Mutating a minibinder against a CopZ zinc binding domain-containing protein

The starting design is a helical minibinder of 90 residues, modelled against a CopZ zinc binding domain-containing protein from Pseudomonadota, or possibly one domain of it.

Target sequence: MSECCATSRSHKLDCPYCQQPCSAVGVETLCYHLKQPWQWQANEHVSYYFCDHKDCAVIYFSDKGETWQQAELRTHVGVKQPEPDALVCYCFGVHYAEANVAARDYVIAQTKSGSCACTTHNPSGRCCLKDFPR

Starting binder: SEAEFERLVSMLEEAARDEGFPEEDRREVRALIEKLKRRDMSQEEMARLYDLALDYMIMARRAGTMSLEEVIEFLRLLVPAFAEIARAQQ

Here is the predicted structure of the unmutated complex.
């Protein structure tokens, strides 16, 4: 299994808006998806989290209560509203409408070859395979 | 630092020369690089160059010509450089 799909995060924090537990993300993930990350100063002593709860307006938050919503991101976050044209796999450009078994197998093969960059390209900072429809 | 800025410009120039990247985008990157070198970029121009750099990173990753470490390096060079330019304008 490639590093992009490996689970390495265990710490969770409740989203300040929806109260659902959310997993940590790296600063590079936020930088990749913010419209103007240069307007924000990352703090190495602050942890950042990704809220994947549908219908929650918060996309990212910090342990100090900072929040970011869709309007502040350059990326449309598909897990919030999994419309057919939304992306499920950002590294390889797979939309929900085309996220069948063949597409999933393709992503698995590409991930095993080390071609993915989910740490940056996926808003969650983690493997996109868990987001594929069953 | 000046070495980091030169590295950033070098990476952007690679995007401007890569024939896998659309010609219109390459031309726009070249124009924005010149503004970057002068530290004379609006917030809109910085946002546009950032979008182009990220689009290039997606393409380069899919083509196998840029490693994940290089993507992270690119981000770590871009964001502080833009922050410095933005700060100088205030």
């Amino acid at each position: 299994m490639s590093e992009c799909c490996a689970t390495s995060r265990s710490h969770k924090l409740d989203c300040p808006y929806c109260q659902q537990p959310c997993s940590a993300v790296g600063v590079e993930t936020l930088c990749y998806h913010l419209k103007q990350p240069w307007q924000w100063q990352a703090n190495e002593h602050v942890s950042y989290y990704f809220c994947d709860h549908k219908d929650c307006a918060v996309i990212y938050f910090s342990d100090k209560g900072e929040t970011w919503q869709q309007a502040e991101l350059r990326t449309h976050v598909g897990v919030k509203q999994p419309e057919p044209d939304a992306l499920v796999c950002y590294c390889f450009g797979v939309h929900y409408a085309e996220a069948n078994v063949a597409a999933r197998d393709y992503v698995i093969a590409q991930t095993k070859s080390g071609s993915c960059a989910c740490t940056t390209h996926n808003p969650s900072g983690r493997c996109c395979l868990k987001d594929f429809p069953r | 630092s000046e070495a980091e800025f030169e590295r950033l410009v070098s990476m952007l120039e690679e995007a401007a020369r890569d024939e896998g990247f659309p010609e219109e985008d390459r031309r726009e990157v070249r124009a924005l690089i010149e503004k970057l070198k002068r530290r004379d970029m609006s917030q809109e121009e910085m946002a546009r160059l950032y979008d182009l750099a990220l689009d290039y990173m997606i393409m380069a990753r899919r083509a196998g010509t840029m490693s994940l470490e290089e993507v992270i390096e690119f981000l770590r060079l871009l964001v502080p450089a833009f922050a410095e330019i933005a700060r100088a304008q205030q």

The binder rests its third and fourth helices against the target. At one end, binder residues M46, A47, Y50, V79, F82 and A83 surround target W38. In the middle, binder L54 and L75 meet target Y32, while binder D51 and D55 form salt bridges with target R74. At the other end, binder R61 and R62 hydrogen-bond to the backbone of target loops.

All structures and outcomes here come from computation, and none is measured. Each candidate is made from, and compared with, the best design so far, called the parent. Mutated positions always belong to the binder.

1. What happens with R to E at position 7, I to R at position 58 and A to E at position 83? Result: The candidate ranks worse, and the parent stays. In the parent, position 7 has no lasting target contact, I58 grazes target Y32 and H121, and A83 lies against target W38. The candidate has no reliable pose. Charges beside those rings may be costly, but no single mutation can be blamed.

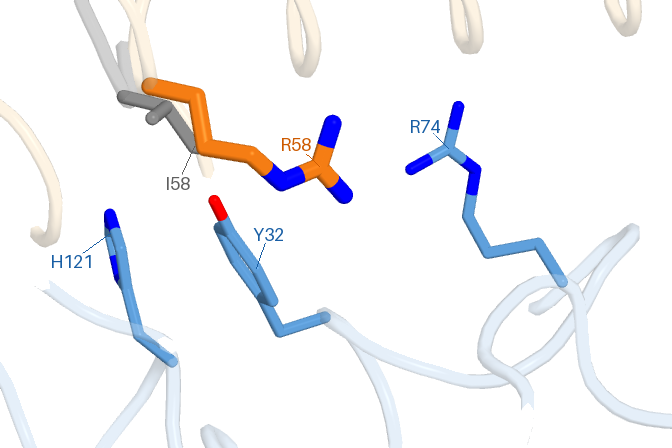
I to R at position 58 near target Y32, R74 and H121, with the old side chain gray, the new one orange and target residues blue. Here and below, any dashes link polar atoms that lie close in one sampled model; the text goes by what most predictions agree on, which may be fewer bonds.

2. How do L to I at position 54, R to Q at position 62 and I to Q at position 72 fare? Result: Predicted binding is about the same, so none is kept. Binder I54 still meets target Y32 and R74. Binder Q62 holds the backbone hydrogen bond to target C91 but gives up target Y90 and F92, while Q72 gains a hydrogen bond to target E28. Binder R61 and V71 also lose contacts, so gains and losses may cancel.

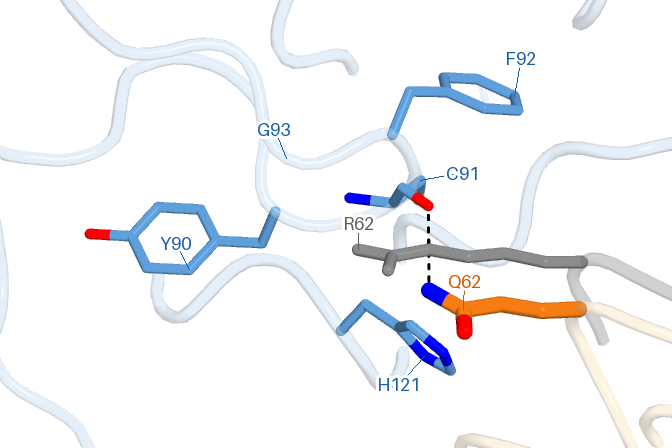
R to Q at position 62, with target Y90, C91, F92, G93 and H121.

3. What about R to Q at position 62 with A to V at position 83? Result: The predicted effect is negative, and both are dropped. No dependable pose emerges. Since Q62 is tolerated in candidate 2, albeit with other partners, suspicion leans toward V83, whose branched side chain may crowd target W38 where alanine fits.

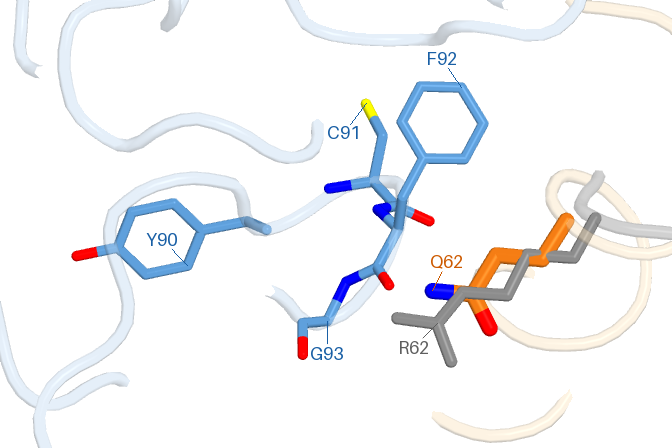
R to Q at position 62, laid onto the parent's pose beside target Y90, C91, F92 and G93.

4. What follows from A to G at position 47 and V to L at position 79? Result: Predicted binding is weaker, and the parent stands. Binder A47 originally touches target W38, and V79 nestles against target C31, P37 and W38. Glycine may loosen the helix, and leucine may be too large, but the candidate cannot be placed well enough to tell.

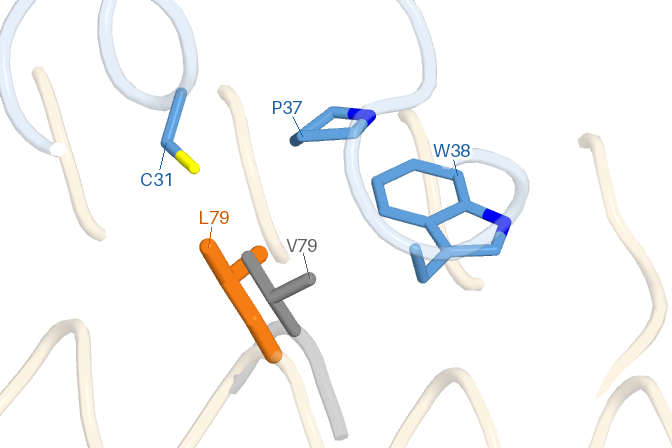
V to L at position 79, with target C31, P37 and W38.

5. How does the design respond to Q to D at position 43 and Y to M at position 50? Result: It ranks about level with the parent, which is retained. Binder D43 preserves the hydrogen bonds to target W38 and Q39. Binder M50 still covers target P37 and W38 but lacks tyrosine's bond to the target C31 backbone, and R62 loses its bond to target Y90. Nonpolar coverage may be the main job of position 50.

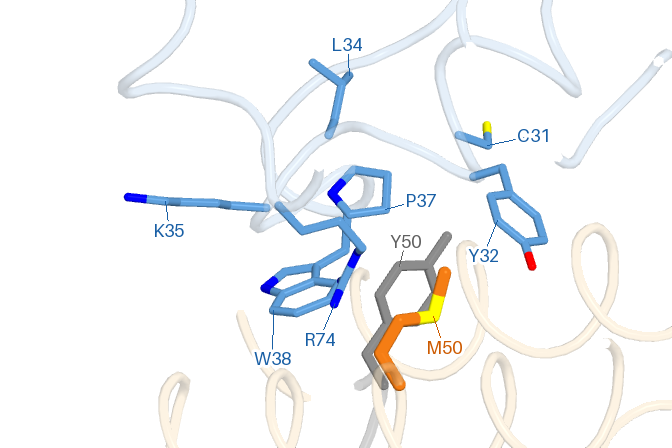
Y to M at position 50, with nearby target residues including C31, P37 and W38.

6. What does A to E at position 47 do alone? Result: The predicted effect is neutral, and the mutation is not adopted. Glutamate keeps alanine's contact with target W38 and reaches target Q36 with a hydrogen bond, while binder Y50 picks up target R74. The added contacts bring no evident gain, perhaps because the new bond merely replaces bonds to water.

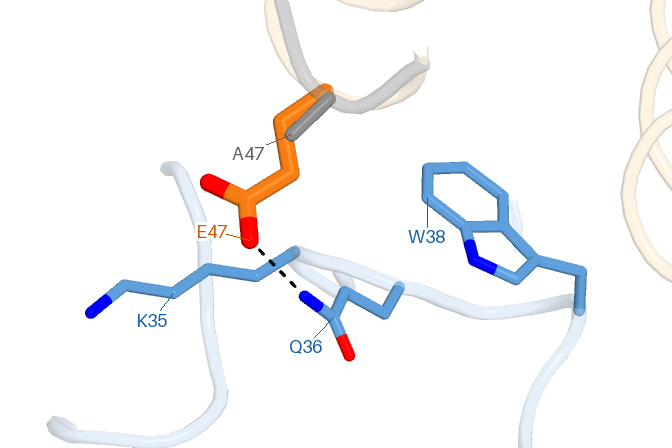
A to E at position 47, with target K35, Q36 and W38.

7. What is the effect of R to I at position 62? Result: It is predicted to diminish binding, so arginine stays. Isoleucine lies against target C91 and F92, but its side chain cannot make arginine's hydrogen bonds to the backbone of target Y90 and C91. Binder I58 gains contacts while R61 and V71 lose some. This loop appears to favor a hydrogen-bond donor.

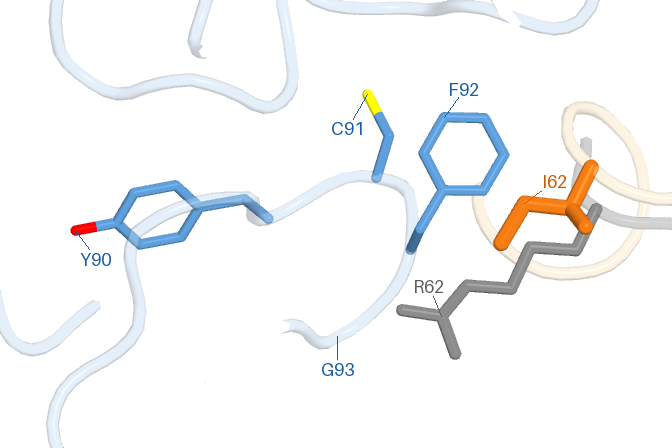
R to I at position 62, with target Y90, C91, F92 and G93.

8. How does L to F at position 75 compare? Result: The candidate is inferior by the score and is set aside. Leucine sits against target Y32, whereas phenylalanine yields no trustworthy pose. A larger, rigid ring plausibly fits poorly in the middle of the interface.

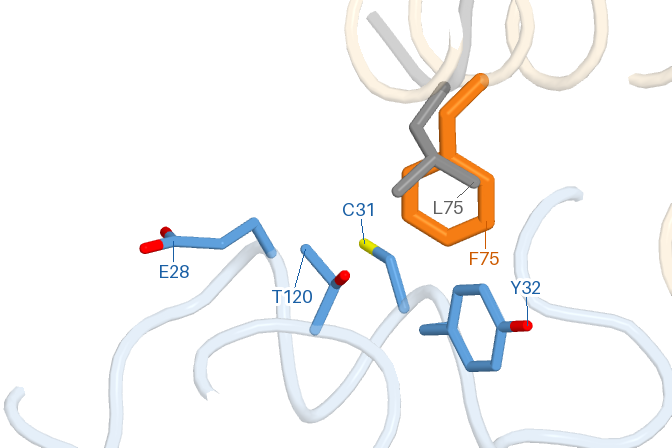
L to F at position 75, with target E28, C31, Y32 and T120.

9. What comes of Q to E at position 43, A to R at position 47 and L to I at position 68? Result: The trio ranks worse and is discarded. The binder adopts a different pose, in which E43 loses the bonds to target W38 and Q39, and I68 leaves target A117 to brush target V27 and E28. Binder R47 bonds to the backbone of target L34 and K35 but approaches target R74, where repulsion between positive charges may contribute.

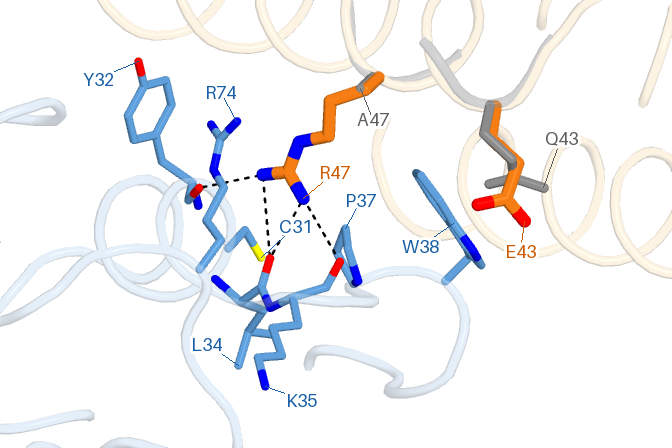
A to R at position 47 and Q to E at position 43, with the old binder laid onto the new pose near target L34, K35, W38 and R74.

10. What happens with R to F at position 76? Result: Predicted binding is stronger, and this candidate becomes the parent. Arginine has no stable target contact, whereas phenylalanine settles against V27 and E28 on a target helix. The ring probably extends the buried nonpolar surface enough to outweigh the loss of binder R62's bond to target Y90.

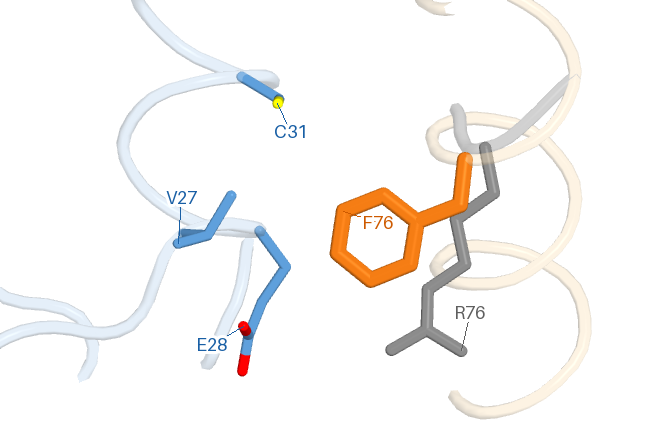
R to F at position 76, with target V27, E28 and C31.

11. How do Q to L at position 43, L to G at position 68 and V to A at position 79 fare? Result: Predicted binding is far weaker, and none is carried forward. Leucine cannot make glutamine's side-chain bonds to target W38 and Q39, glycine removes the side chain touching target A117, and alanine offers less to target C31, P37 and W38. These losses may add up, though no credible pose is available to check.

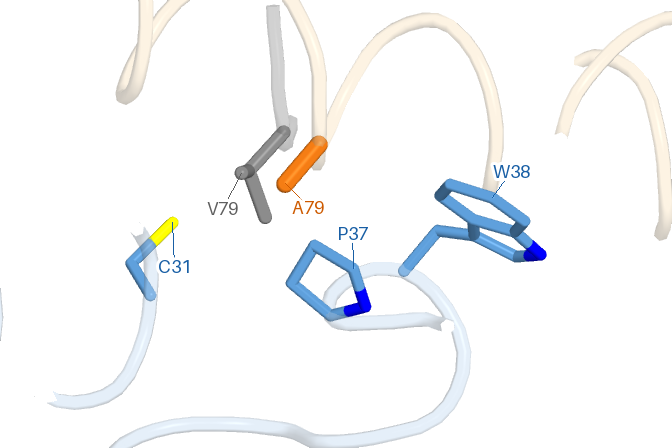
V to A at position 79, with target C31, P37 and W38.

12. What about A to E at position 47 with L to A at position 54? Result: The predicted effect is positive, and both enter the parent. Binder E47 lies along target K35, Q36 and W38, bonding to Q36. Binder A54 keeps target Y32 but releases target R74, against which binder D51 now rests. Since E47 alone is neutral on an earlier parent, the smaller residue at 54 or the combination may be responsible.

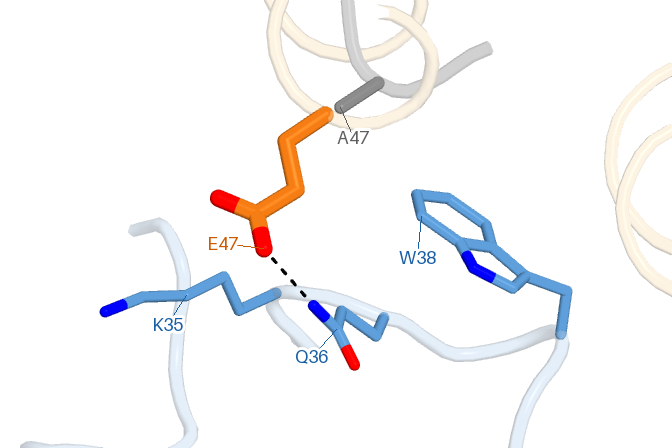
A to E at position 47, beside target K35, Q36 and W38.

13. What follows from Q to E at position 43, E to N at position 47 and V to I at position 79? Result: The candidate ranks far worse, leaving the parent in place. Binder E43 trades bonds with target W38 and Q39 for target Q36. Binder N47 still bonds to target Q36 but no longer lies along that loop, and D51 fits less closely against target R74. Binder I79 keeps valine's partners. A poorer fit around target W38 is a plausible cause.

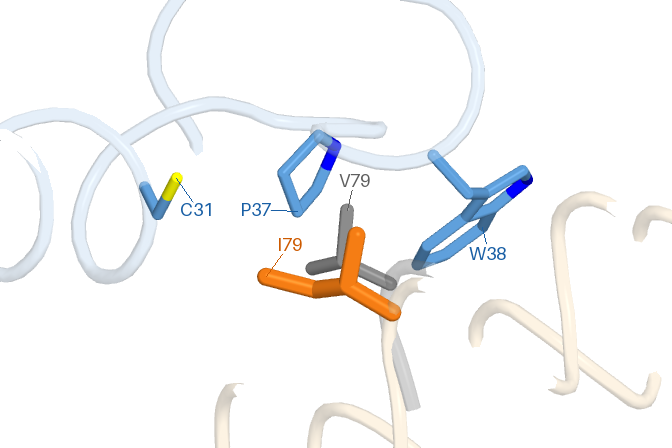
V to I at position 79, with target C31, P37 and W38.

14. What does R to M at position 62 do? Result: The predicted effect is negative, and arginine is kept. Methionine touches target C91 and F92 but forfeits the backbone hydrogen bond, and a new contact between binder I58 and target H121 does not make up for it. As with isoleucine, nonpolar contact seems a poor substitute here.

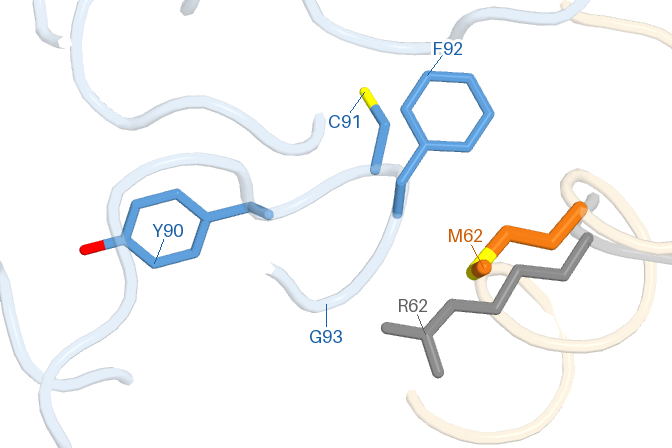
R to M at position 62, with target Y90, C91, F92 and G93.

15. How do Y to F at position 50 and I to V at position 58 compare? Result: Together they are predicted to boost binding, and both are carried forward. Binder F50 loses the bond to the target C31 backbone, keeps target P37 and W38, and adds target R74. Binder V58 sits against target H121, which isoleucine only skims. The smaller side chain may seat the helix better, but neither mutation is tested alone.

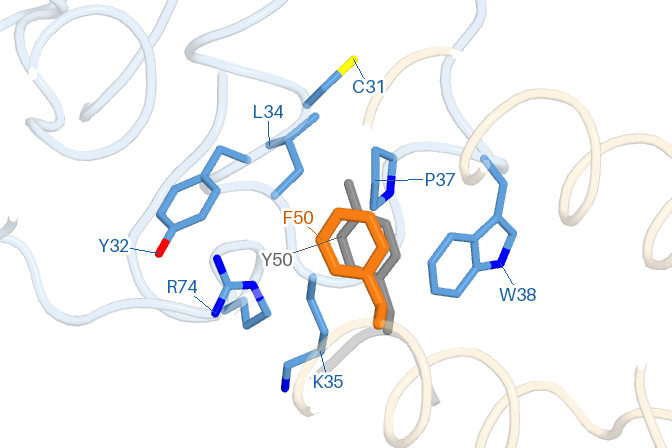
Y to F at position 50, with target residues including C31, P37, W38 and R74.

16. What comes of E to R at position 4, F to Y at position 50 and V to I at position 71? Result: The candidate is superior by the score and replaces the parent. Position 4 has no lasting target contact either way. Binder Y50 regains the target C31 bond and leaves target R74, while I71 reaches target H121 as well as T120. Binder M57, R61 and L68 add contacts with target Y32, C116 and T119, respectively. Closer packing may explain the gain, though the credit cannot be divided.

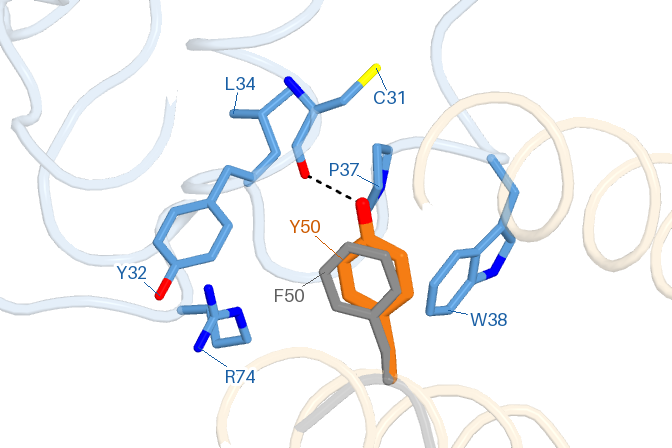
F to Y at position 50, with target residues including C31, P37, W38 and R74.

Candidate 16 is the best design overall. It ranks far better than the start and has a confidently predicted interface. Its new residues are R4, E47, A54, V58, I71 and F76.

Final binder: SEARFERLVSMLEEAARDEGFPEEDRREVRALIEKLKRRDMSQEEMERLYDLAADYMVMARRAGTMSLEEIIEFLFLLVPAFAEIARAQQ

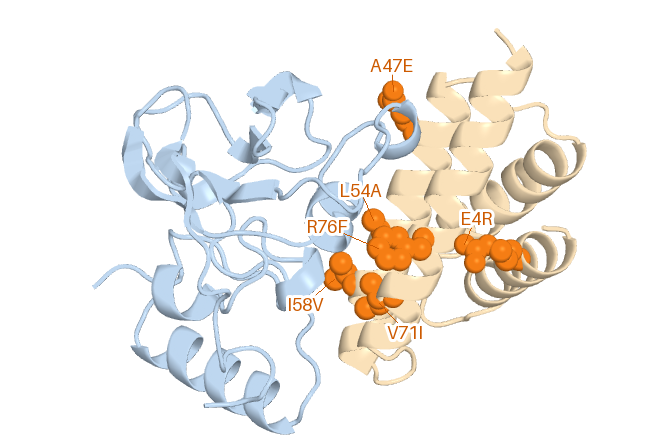
The final complex, with the target pale blue, the binder pale orange and side chains that differ from the start as orange spheres.

What does this target want from a binder? The predictions favor a close, largely nonpolar fit around target W38, supplied by binder M46, Y50, V79, F82 and A83, with Q43 and E47 hydrogen-bonding at the rim. Either tyrosine or phenylalanine can serve at position 50. In the middle, they favor small A54 and aliphatic L75 against target Y32, and acidic D51 against target R74. Binder V58, L68 and I71 provide aliphatic cover for the target stretch from A117 to H121, beside the backbone bonds of binder R61. The clearest lessons come from single mutations: a phenyl ring at position 76 suits the helix carrying target V27 and E28, and position 62 appears to need a hydrogen-bond donor for the target C91 backbone.

The predictions disfavor nonpolar residues at position 62 and phenylalanine at 75. Less certainly, because these mutations come only in combinations, they argue against enlarging A83, resizing V79, replacing L68, placing arginine at 47 or 58, or using glutamate or leucine at 43.